Student: What is the target?

Tutor: A pyridoxamine 5'-phosphate oxidase family protein from Yinghuangia sp. ASG 101, possibly just one domain. The site is a surface of strands and adjoining loops.

Student: Here is the target sequence: MACDGSPVRLPRLMEASDTEAWRLLDRTEYGHAVVTLHGFPAVRPAGHLLDHDSLVVRTALPPDLLTTAGDRPSPLAYHVHEIDPTSGNGWEVTVLGLAEPIADPRAEARYRVSLPGWTHGHYDTVLRLHPHTVTGFRLGHPLSLVPDACPVGVR

And the starting minibinder, our first parent sequence: MKRELTKKELQELRFAVQFLEMILAYYYYKFKLEQKGDLTEEEIDKKANEFFDKMYEKFKEEYRKQQ

Folding the sequences together gives this model.
């Protein structure tokens, strides 16, 4: 319905290279940690930095939700985007992988100083995310036209 | 055995990210409706919610098929 009155062309979703995706992550500080809790998605604000071939993520996830059977790393997705709502131009990067708490308290403290934090909520967890898959997309027409047909609502 | 992501775990992460993307698309769509300037706030909310509901039904169907 809402797309019927728009003169804009549909945007192109253009895949970014792995190198570009990592570059986009490196120049940003904020994203969202995404997990599955009891078959349901849970999304939490997060900050990040790159450390060699992994991400260090600071997020509001309880640490016991990230450890199954004790010391096993847990599945985690990390998502970052910057989208200009007027033009629809932008990008998103998603990292899927395994996350584990930082075991060394001195290393954890150093990362915590380097990462953006929040003073809201009960949890403030620093994790190392080992990537399995990194995908990036650029959004928009080469002429910067805005997409109107993206089906999602929120309750 | 060393810990590796299973196919099921990877698929569940992908569906969870899709849910986040649906939420972002809802707010983007709502913002575009506001930019047109010819609808009331109530009309905008109704259209945006109907939009999300349709996507959410499709999302739930795809998730069920992958189980």
């Amino acid at each position: 319905m809402a797309c019927d009155g728009s003169p804009v062309r549909l945007p192109r979703l253009m895949e970014a290279s792995d190198t570009e995706a990592w570059r986009l992550l490196d120049r940003t500080e904020y994203g969202h940690a995404v997990v599955t809790l009891h078959g349901f998605p849970a999304v939490r604000p997060a900050g990040h930095l790159l450390d060699h071939d992994s991400l260090v993520v600071r997020t509001a996830l309880p640490p016991d939700l990230l450890t199954t059977a004790g010391d096993r790393p847990s599945p985690l997705a990390y998502h970052v985007h910057e989208i200009d709502p007027t033009s629809g131009n932008g990008w998103e990067v998603t990292v899927l992988g395994l996350a584990e708490p930082i075991a060394d308290p001195r290393a954890e403290a150093r990362y915590r100083v380097s990462l953006p934090g929040w003073t809201h909520g009960h949890y403030d967890t620093v994790l190392r995310l080992h990537p399995h898959t990194v995908t990036g997309f650029r959004l928009g027409h080469p002429l910067s036209l805005v997409p109107d047909a993206c089906p999602v609502g929120v309750r | 055995m060393k810990r590796e992501l299973t196919k099921k775990e990877l698929q569940e992460l992908r569906f969870a990210v899709q849910f986040l993307e649906m939420i972002l698309a809802y707010y983007y769509y709502k913002f575009k409706l506001e930019q047109k300037g010819d609808l009331t706030e109530e009309e905008i909310d109704k259209k945006a919610n109907e939009f999300f509901d349709k996507m959410y039904e499709k999302f739930k169907e795809e998730y069920r098929k992958q189980q």

Tutor: The binder has an opening loop and two helices, with the first helix lying against the site. All structures and outcomes here are computed, and none are measured.

Student: If we make p.Lys32Asn and p.Met55Trp in the binder, do we lose affinity?

Tutor: Yes, predicted affinity falls. In the first helix, Lys32 grazes target Pro85 and Thr86, whereas Asn32 only brushes target Leu143 in a shifted pose. Position 55, in the second helix, has no steady contact either way. These faint contacts explain little, and the parent sequence stays.

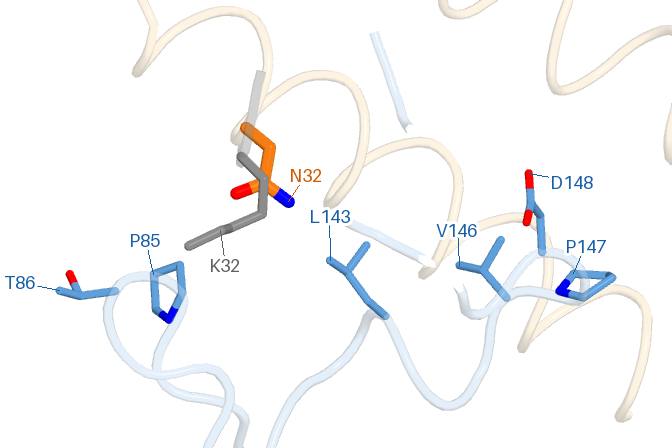
p.Lys32Asn near target Pro85, Thr86 and Leu143, with the old side chain gray, the new one orange and target residues blue. Here and below, any dashes link polar atoms that lie close in one sampled model; the discussion ignores those that don't recur across predictions.

Student: Do p.Glu9Phe, p.Arg14Val and p.Phe19Tyr make the association less stable?

Tutor: Yes, it is predicted to be far less stable, with no reliable pose. The original first-helix residues rest on target Pro75, Leu96 and Pro41, respectively. Valine may be too short to replace arginine's reach, but the mutations' effects cannot be separated here.

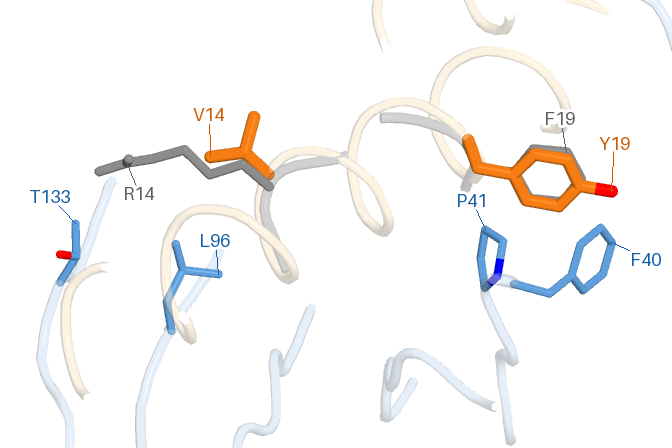
p.Phe19Tyr and p.Arg14Val laid onto the parent pose, near target Phe40, Pro41 and Leu96.

Student: Predict the consequence of p.Gln35Lys for target engagement.

Tutor: Probably stronger engagement. Gln35, in the first helix, has no steady target contact, while Lys35 just reaches target Thr86 and the pose shifts. This mutation alone earns the gain, though so light a touch hardly explains it. The variant becomes the parent sequence.

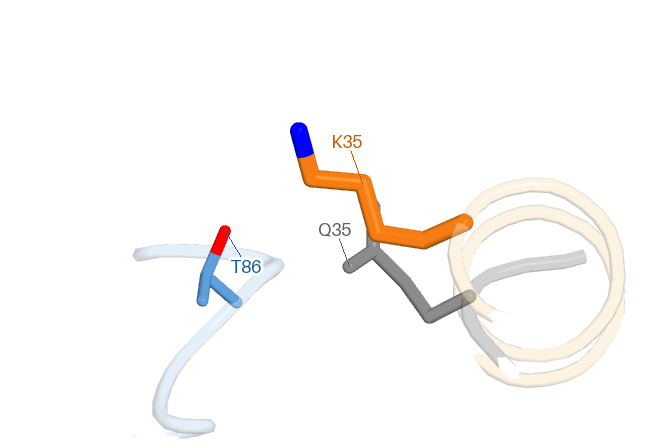
p.Gln35Lys beside target Thr86.

Student: Would p.Arg3Glu, p.Leu5Phe and p.Arg14Ile leave the binder binding any differently?

Tutor: Yes, much more weakly in the prediction, which finds no dependable pose. In the opening loop, Arg3 hydrogen-bonds to target Pro73's backbone, and Leu5 nestles among target Pro75, Gly97, Leu98 and His132. Arg14 only grazes the target. Glu3 would remove a like-charge pairing with target Arg72, but any benefit is outweighed, perhaps because phenylalanine crowds Leu5's niche.

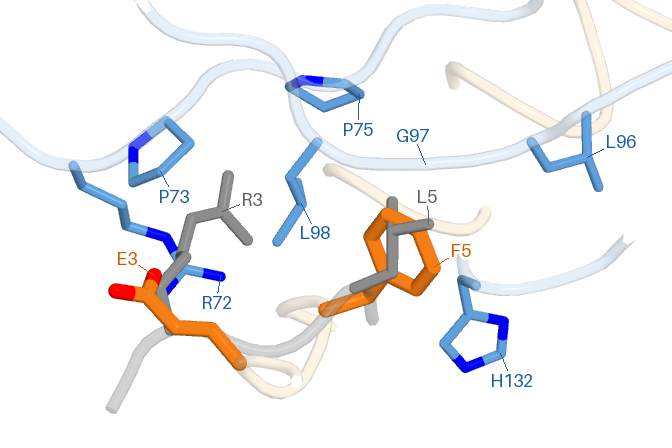
p.Leu5Phe and p.Arg3Glu near target Arg72, Pro73, Pro75, Leu98 and His132.

Student: If we make p.Arg3Asn and p.Ala16Glu, is affinity lost?

Tutor: Yes, predicted affinity drops sharply, and the pose becomes uncertain. Arg3 lies against target Pro73 and Leu98, and Ala16, in the first helix, against target Pro41. Asparagine offers less packing surface, while glutamate may force bulk and charge into a tight spot. Either could be responsible.

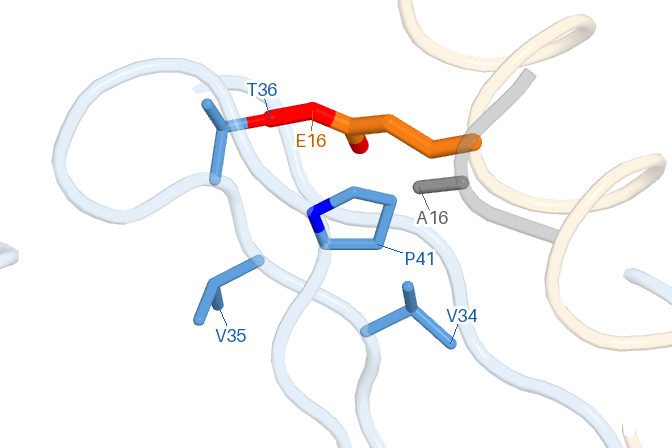
p.Ala16Glu near target Val34, Thr36 and Pro41.

Student: Do p.Lys32Gln and p.Glu57Lys destabilize the association?

Tutor: No, the modelled association becomes more stable. Lys32 merely brushes target Pro85, but Gln32 hydrogen-bonds to the backbone of target Pro85 and Thr86 and rests on target Val8. Binder Tyr28 and Tyr29 also gain packing. Position 57, in the second helix, has no steady contact either way, so glutamine's amide is the likelier, unproven, cause. Both mutations carry forward.

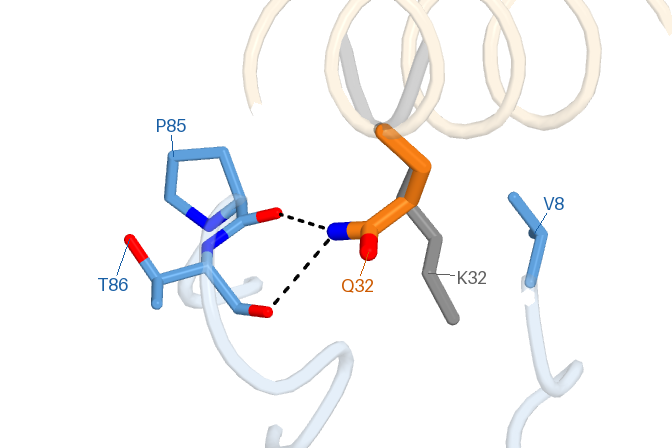
p.Lys32Gln with target Val8, Pro85 and Thr86, the old binder laid onto the new pose.

Student: What do p.Leu5Ala and p.Ala16Tyr do to engagement?

Tutor: They probably weaken it greatly, and no credible pose emerges. Alanine would leave Leu5's niche by target Pro75 and Leu98 mostly empty, while tyrosine would put a large ring where a methyl group meets target Pro41. A cavity, a clash or both could explain it.

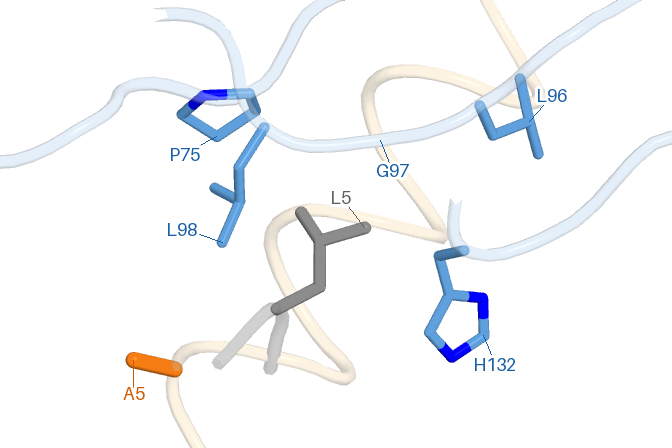
p.Leu5Ala laid onto the parent pose, among target Pro75, Gly97, Leu98 and His132.

Student: Would binding differ with p.Leu10Phe, p.Glu21Thr and p.Phe51Tyr?

Tutor: Yes, it is expected to be far weaker, without a trustworthy pose. In the first helix, Leu10 sits on target Leu96 and His132, and Glu21 lies against the like-charged target Glu92. Phe51, in the second helix, touches target Met1. Threonine would ease the repulsion, so I suspect the bulkier Phe10, though nothing isolates it.

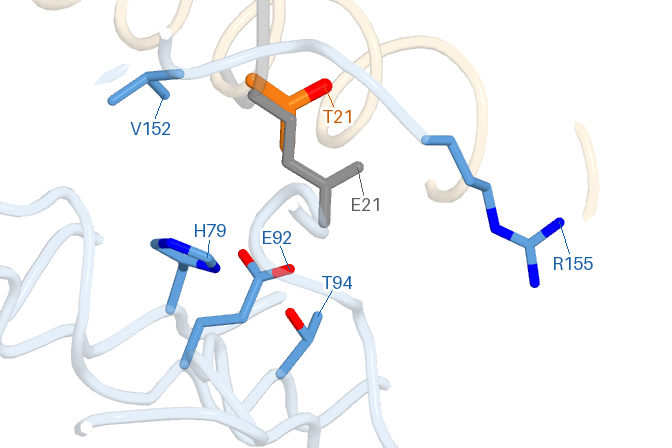
p.Glu21Thr near target His79, Glu92 and Thr94.

Student: If we make p.Arg3Tyr, p.Glu21Arg and p.Tyr28Ile, do we lose affinity?

Tutor: No, we are predicted to gain it. Arg21 replaces the like-charge pairing with a salt bridge to target Glu92 and hydrogen-bonds to target Thr94. Tyr3 trades arginine's backbone bond for a hydrogen bond to target Asp71 and lies along target Arg72 and Pro73. In the first helix, Ile28 keeps tyrosine's contact with target Pro85 and swaps the others for target Ile83 and Leu145.

The pose shifts, and binder Glu9 gains a salt bridge to target Arg72, while contacts with target Val8 and Ala77 disappear. Better charge matching plausibly helps, but the three mutations share the credit and join the parent sequence.

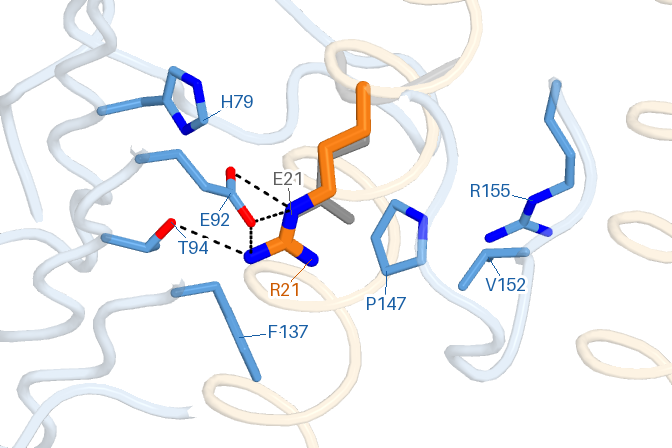
p.Glu21Arg near target His79, Glu92 and Thr94.

Student: Do p.Glu12Tyr, p.Gln18Trp and p.Lys58Phe make the association less stable?

Tutor: Yes, far less stable in the model. Glu12, in the first helix, has a backbone hydrogen bond with target Thr36, which Tyr12 only skims. Trp18 loses glutamine's light touch on target Val152, and Phe58, in the second helix, loses lysine's packing on target Pro151. Binder Tyr3 and Lys35 also let go of target Asp71 and Thr86. The added rings seem to find nothing to grip.

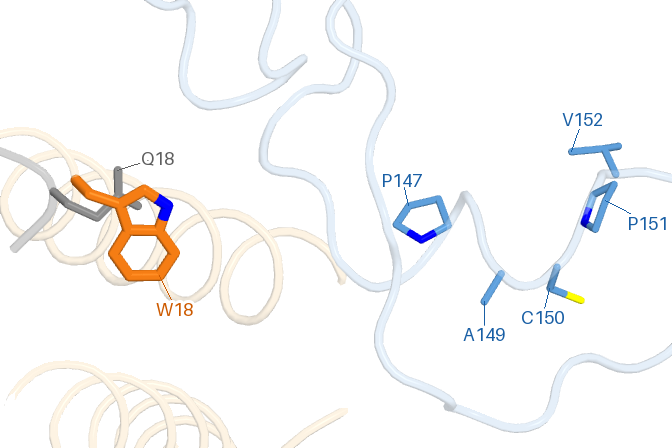
p.Gln18Trp near target Cys150, Pro151 and Val152.

Student: Predict the consequence of p.Leu20His, p.Phe31Tyr and p.Lys58Glu for engagement.

Tutor: Probably no real change. In the first helix, His20 keeps leucine's contacts with target Val43 and His79 and adds target His32, while Tyr31 covers target Pro85 and Thr86 as phenylalanine does. Glu58 leaves target Pro151. Tyr3 and Lys35 lose the same contacts as in the previous variant, so those losses alone seem insufficient to explain its fall. The parent sequence stays.

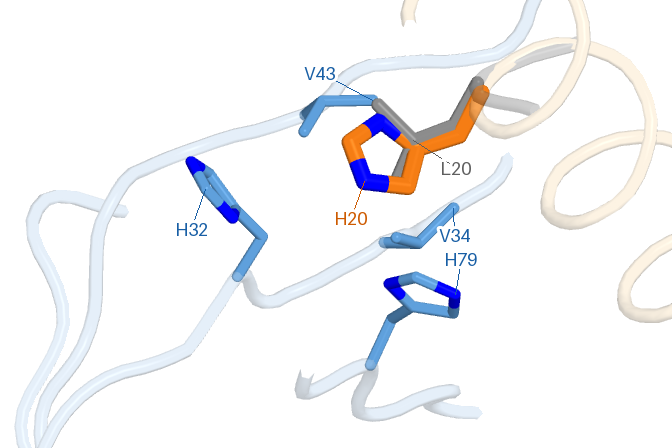
p.Leu20His among target His32, Val34, Val43 and His79.

Student: Would p.Phe15Leu, p.Gln18Arg and p.Phe19Lys alter binding?

Tutor: Yes, predicted binding is weaker. Along the first helix, position 15 has no steady contact before or after, and Arg18 loses the faint touch on target Val152. Lys19 still meets target Pro41, but a flexible, charged chain may cover proline less well than an aromatic ring does.

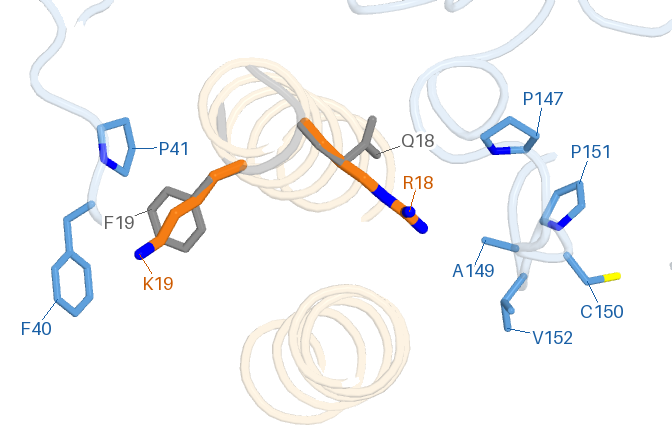
p.Phe19Lys and p.Gln18Arg near target Phe40, Pro41 and Val152.

Student: If we make p.Glu4Asn, p.Leu24Ile and p.Lys58Glu, does affinity fall?

Tutor: No, predicted affinity rises. In the loop, Asn4 retains the backbone hydrogen bond with target Arg72, and in the first helix Ile24 retains the packing on target His81. Glu58 exchanges target Pro151 for glancing contacts with target Ala149 and Cys150. Binder Leu5 now also reaches target Leu96, hinting at a snugger fit, but the contacts single out no mutation. All three carry forward.

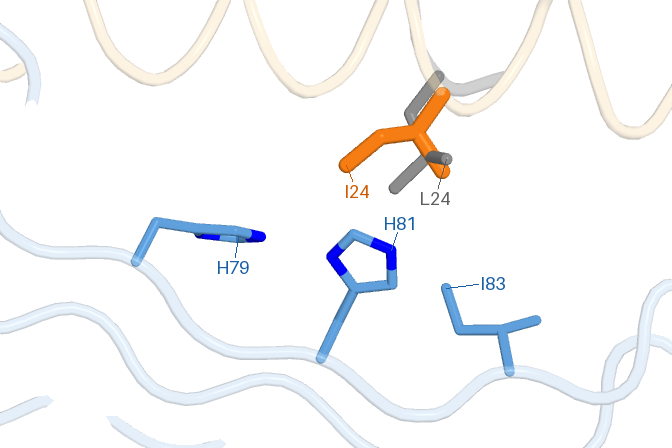
p.Leu24Ile beside target His79, His81 and Ile83.

Student: Is the association less stable with p.Leu13Gln, p.Arg14Glu and p.Gln18Trp?

Tutor: Yes, computed stability falls. Leu13, in the first helix, lies on target Pro75, Leu76 and Leu96. Gln13 keeps some packing and hydrogen-bonds to the backbone of target Leu76 and Gly97. However, Glu14 only skims target Leu96, where arginine packs against both it and target Arg155, and Trp18 finds no steady partner. The pose shifts, and binder Leu10 leaves target Leu96. The new hydrogen bonds apparently cannot repay the lost nonpolar packing.

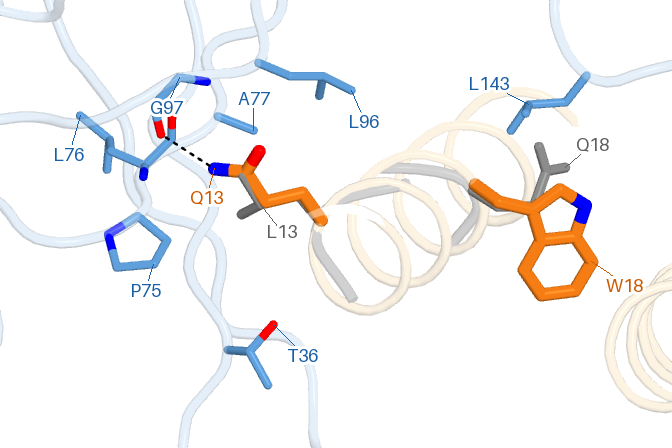
p.Leu13Gln and p.Gln18Trp, with target Pro75, Leu76, Leu96 and Gly97.

Student: What does p.Phe31Tyr alone mean for engagement?

Tutor: Probably no change. Either ring rests on target Pro85 and Thr86, and the added hydroxyl appears to bring neither benefit nor penalty. The parent sequence keeps phenylalanine.

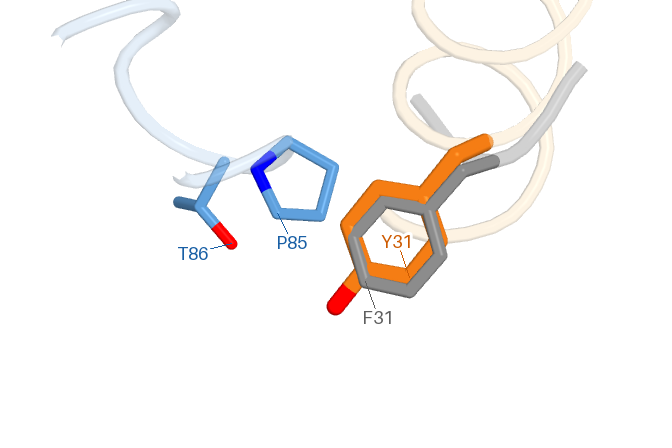
p.Phe31Tyr against target Pro85 and Thr86.

Student: Would p.Met1Phe, p.Leu5Ser and p.Lys54Gln leave binding any different?

Tutor: Yes, it is predicted to be far weaker, with no convincing pose. Binder Met1 lies on target Pro73, Leu98, Glu100 and His130, while Lys54, in the second helix, only brushes target Met1 and Ala2. Small, polar serine would give up much of Leu5's nonpolar packing. That fits the other variants at position 5, though each includes additional mutations.

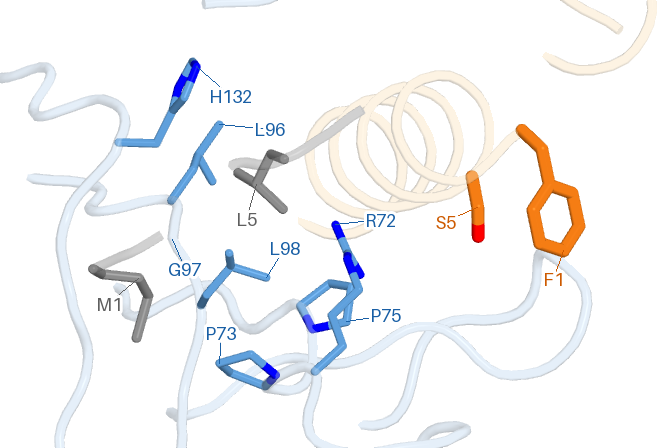
p.Leu5Ser and p.Met1Phe laid onto the parent pose, near target Pro73, Pro75, Leu98 and His132.

Student: If we make just p.Phe19Tyr, do we lose affinity?

Tutor: No, predicted affinity is kept. Tyr19 preserves the contact with target Pro41 and adds target Phe40, without a clear gain, so Phe19 stays. This points toward p.Glu9Phe or p.Arg14Val for the earlier collapse, although the parent sequence has changed since.

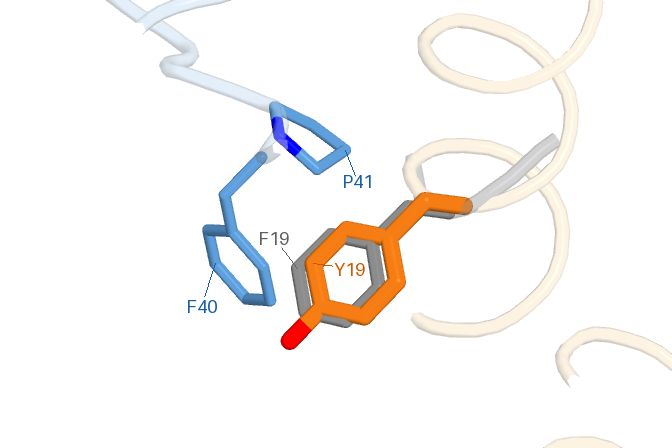
p.Phe19Tyr beside target Phe40 and Pro41.

Student: Do p.Ile24Tyr, p.Lys54Ala and p.Met55Leu make the association less stable?

Tutor: Yes, the model has it less stable. Tyr24 spreads from target His81 onto target His79 and Ile83 and hydrogen-bonds to target Glu92. Ala54 and Leu55 lose light touches on target Met1, Ala2 and Val146. The contacts do not readily explain the decline, and a wider footprint need not mean a better fit.

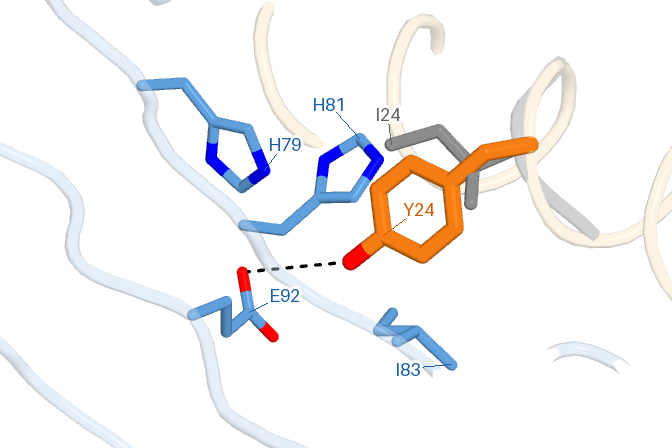
p.Ile24Tyr among target His79, His81, Ile83 and Glu92.

Student: Which design comes out best overall?

Tutor: The parent sequence formed when p.Glu4Asn, p.Leu24Ile and p.Lys58Glu join the earlier retained mutations. It has a confidently modelled interface and is predicted to bind far better than the start.

Its sequence is: MKYNLTKKELQELRFAVQFLRMIIAYYIYKFQLEKKGDLTEEEIDKKANEFFDKMYKEFKEEYRKQQ

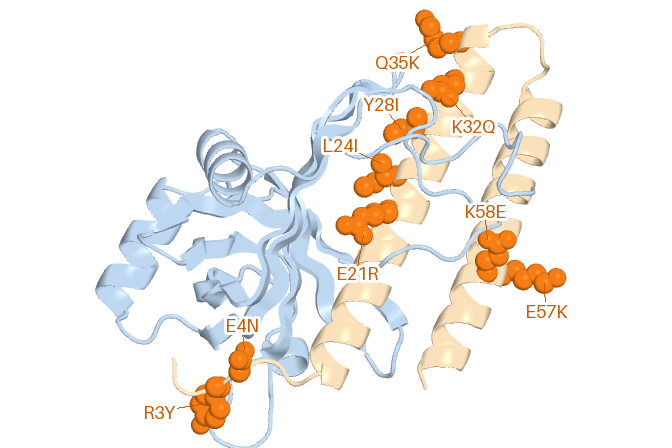
The whole final complex, with the target pale blue, the binder pale orange and side chains that differ from the start as orange spheres.

Student: So what does this target want from a binder?

Tutor: The predictions favor binder Leu5, Leu10 and Leu13 on the target patch around Pro75, Leu96 and His132, with long-chained Arg14 alongside and Met1 and Tyr3 by target Pro73. They favor small Ala16 and an aromatic residue at 19 against target Pro41. Further along, they favor Arg21 opposite target Glu92, aliphatic residues at 24 and 28, either Phe or Tyr at 31, Gln32 bonding to target Pro85's backbone, and Lys35.

They disfavor resizing Leu5, enlarging Ala16, making Leu13 polar, shortening Arg14 and adding bulky rings at 12 or 18. Most of these lessons come from combined mutations, so they remain inferences about individual positions.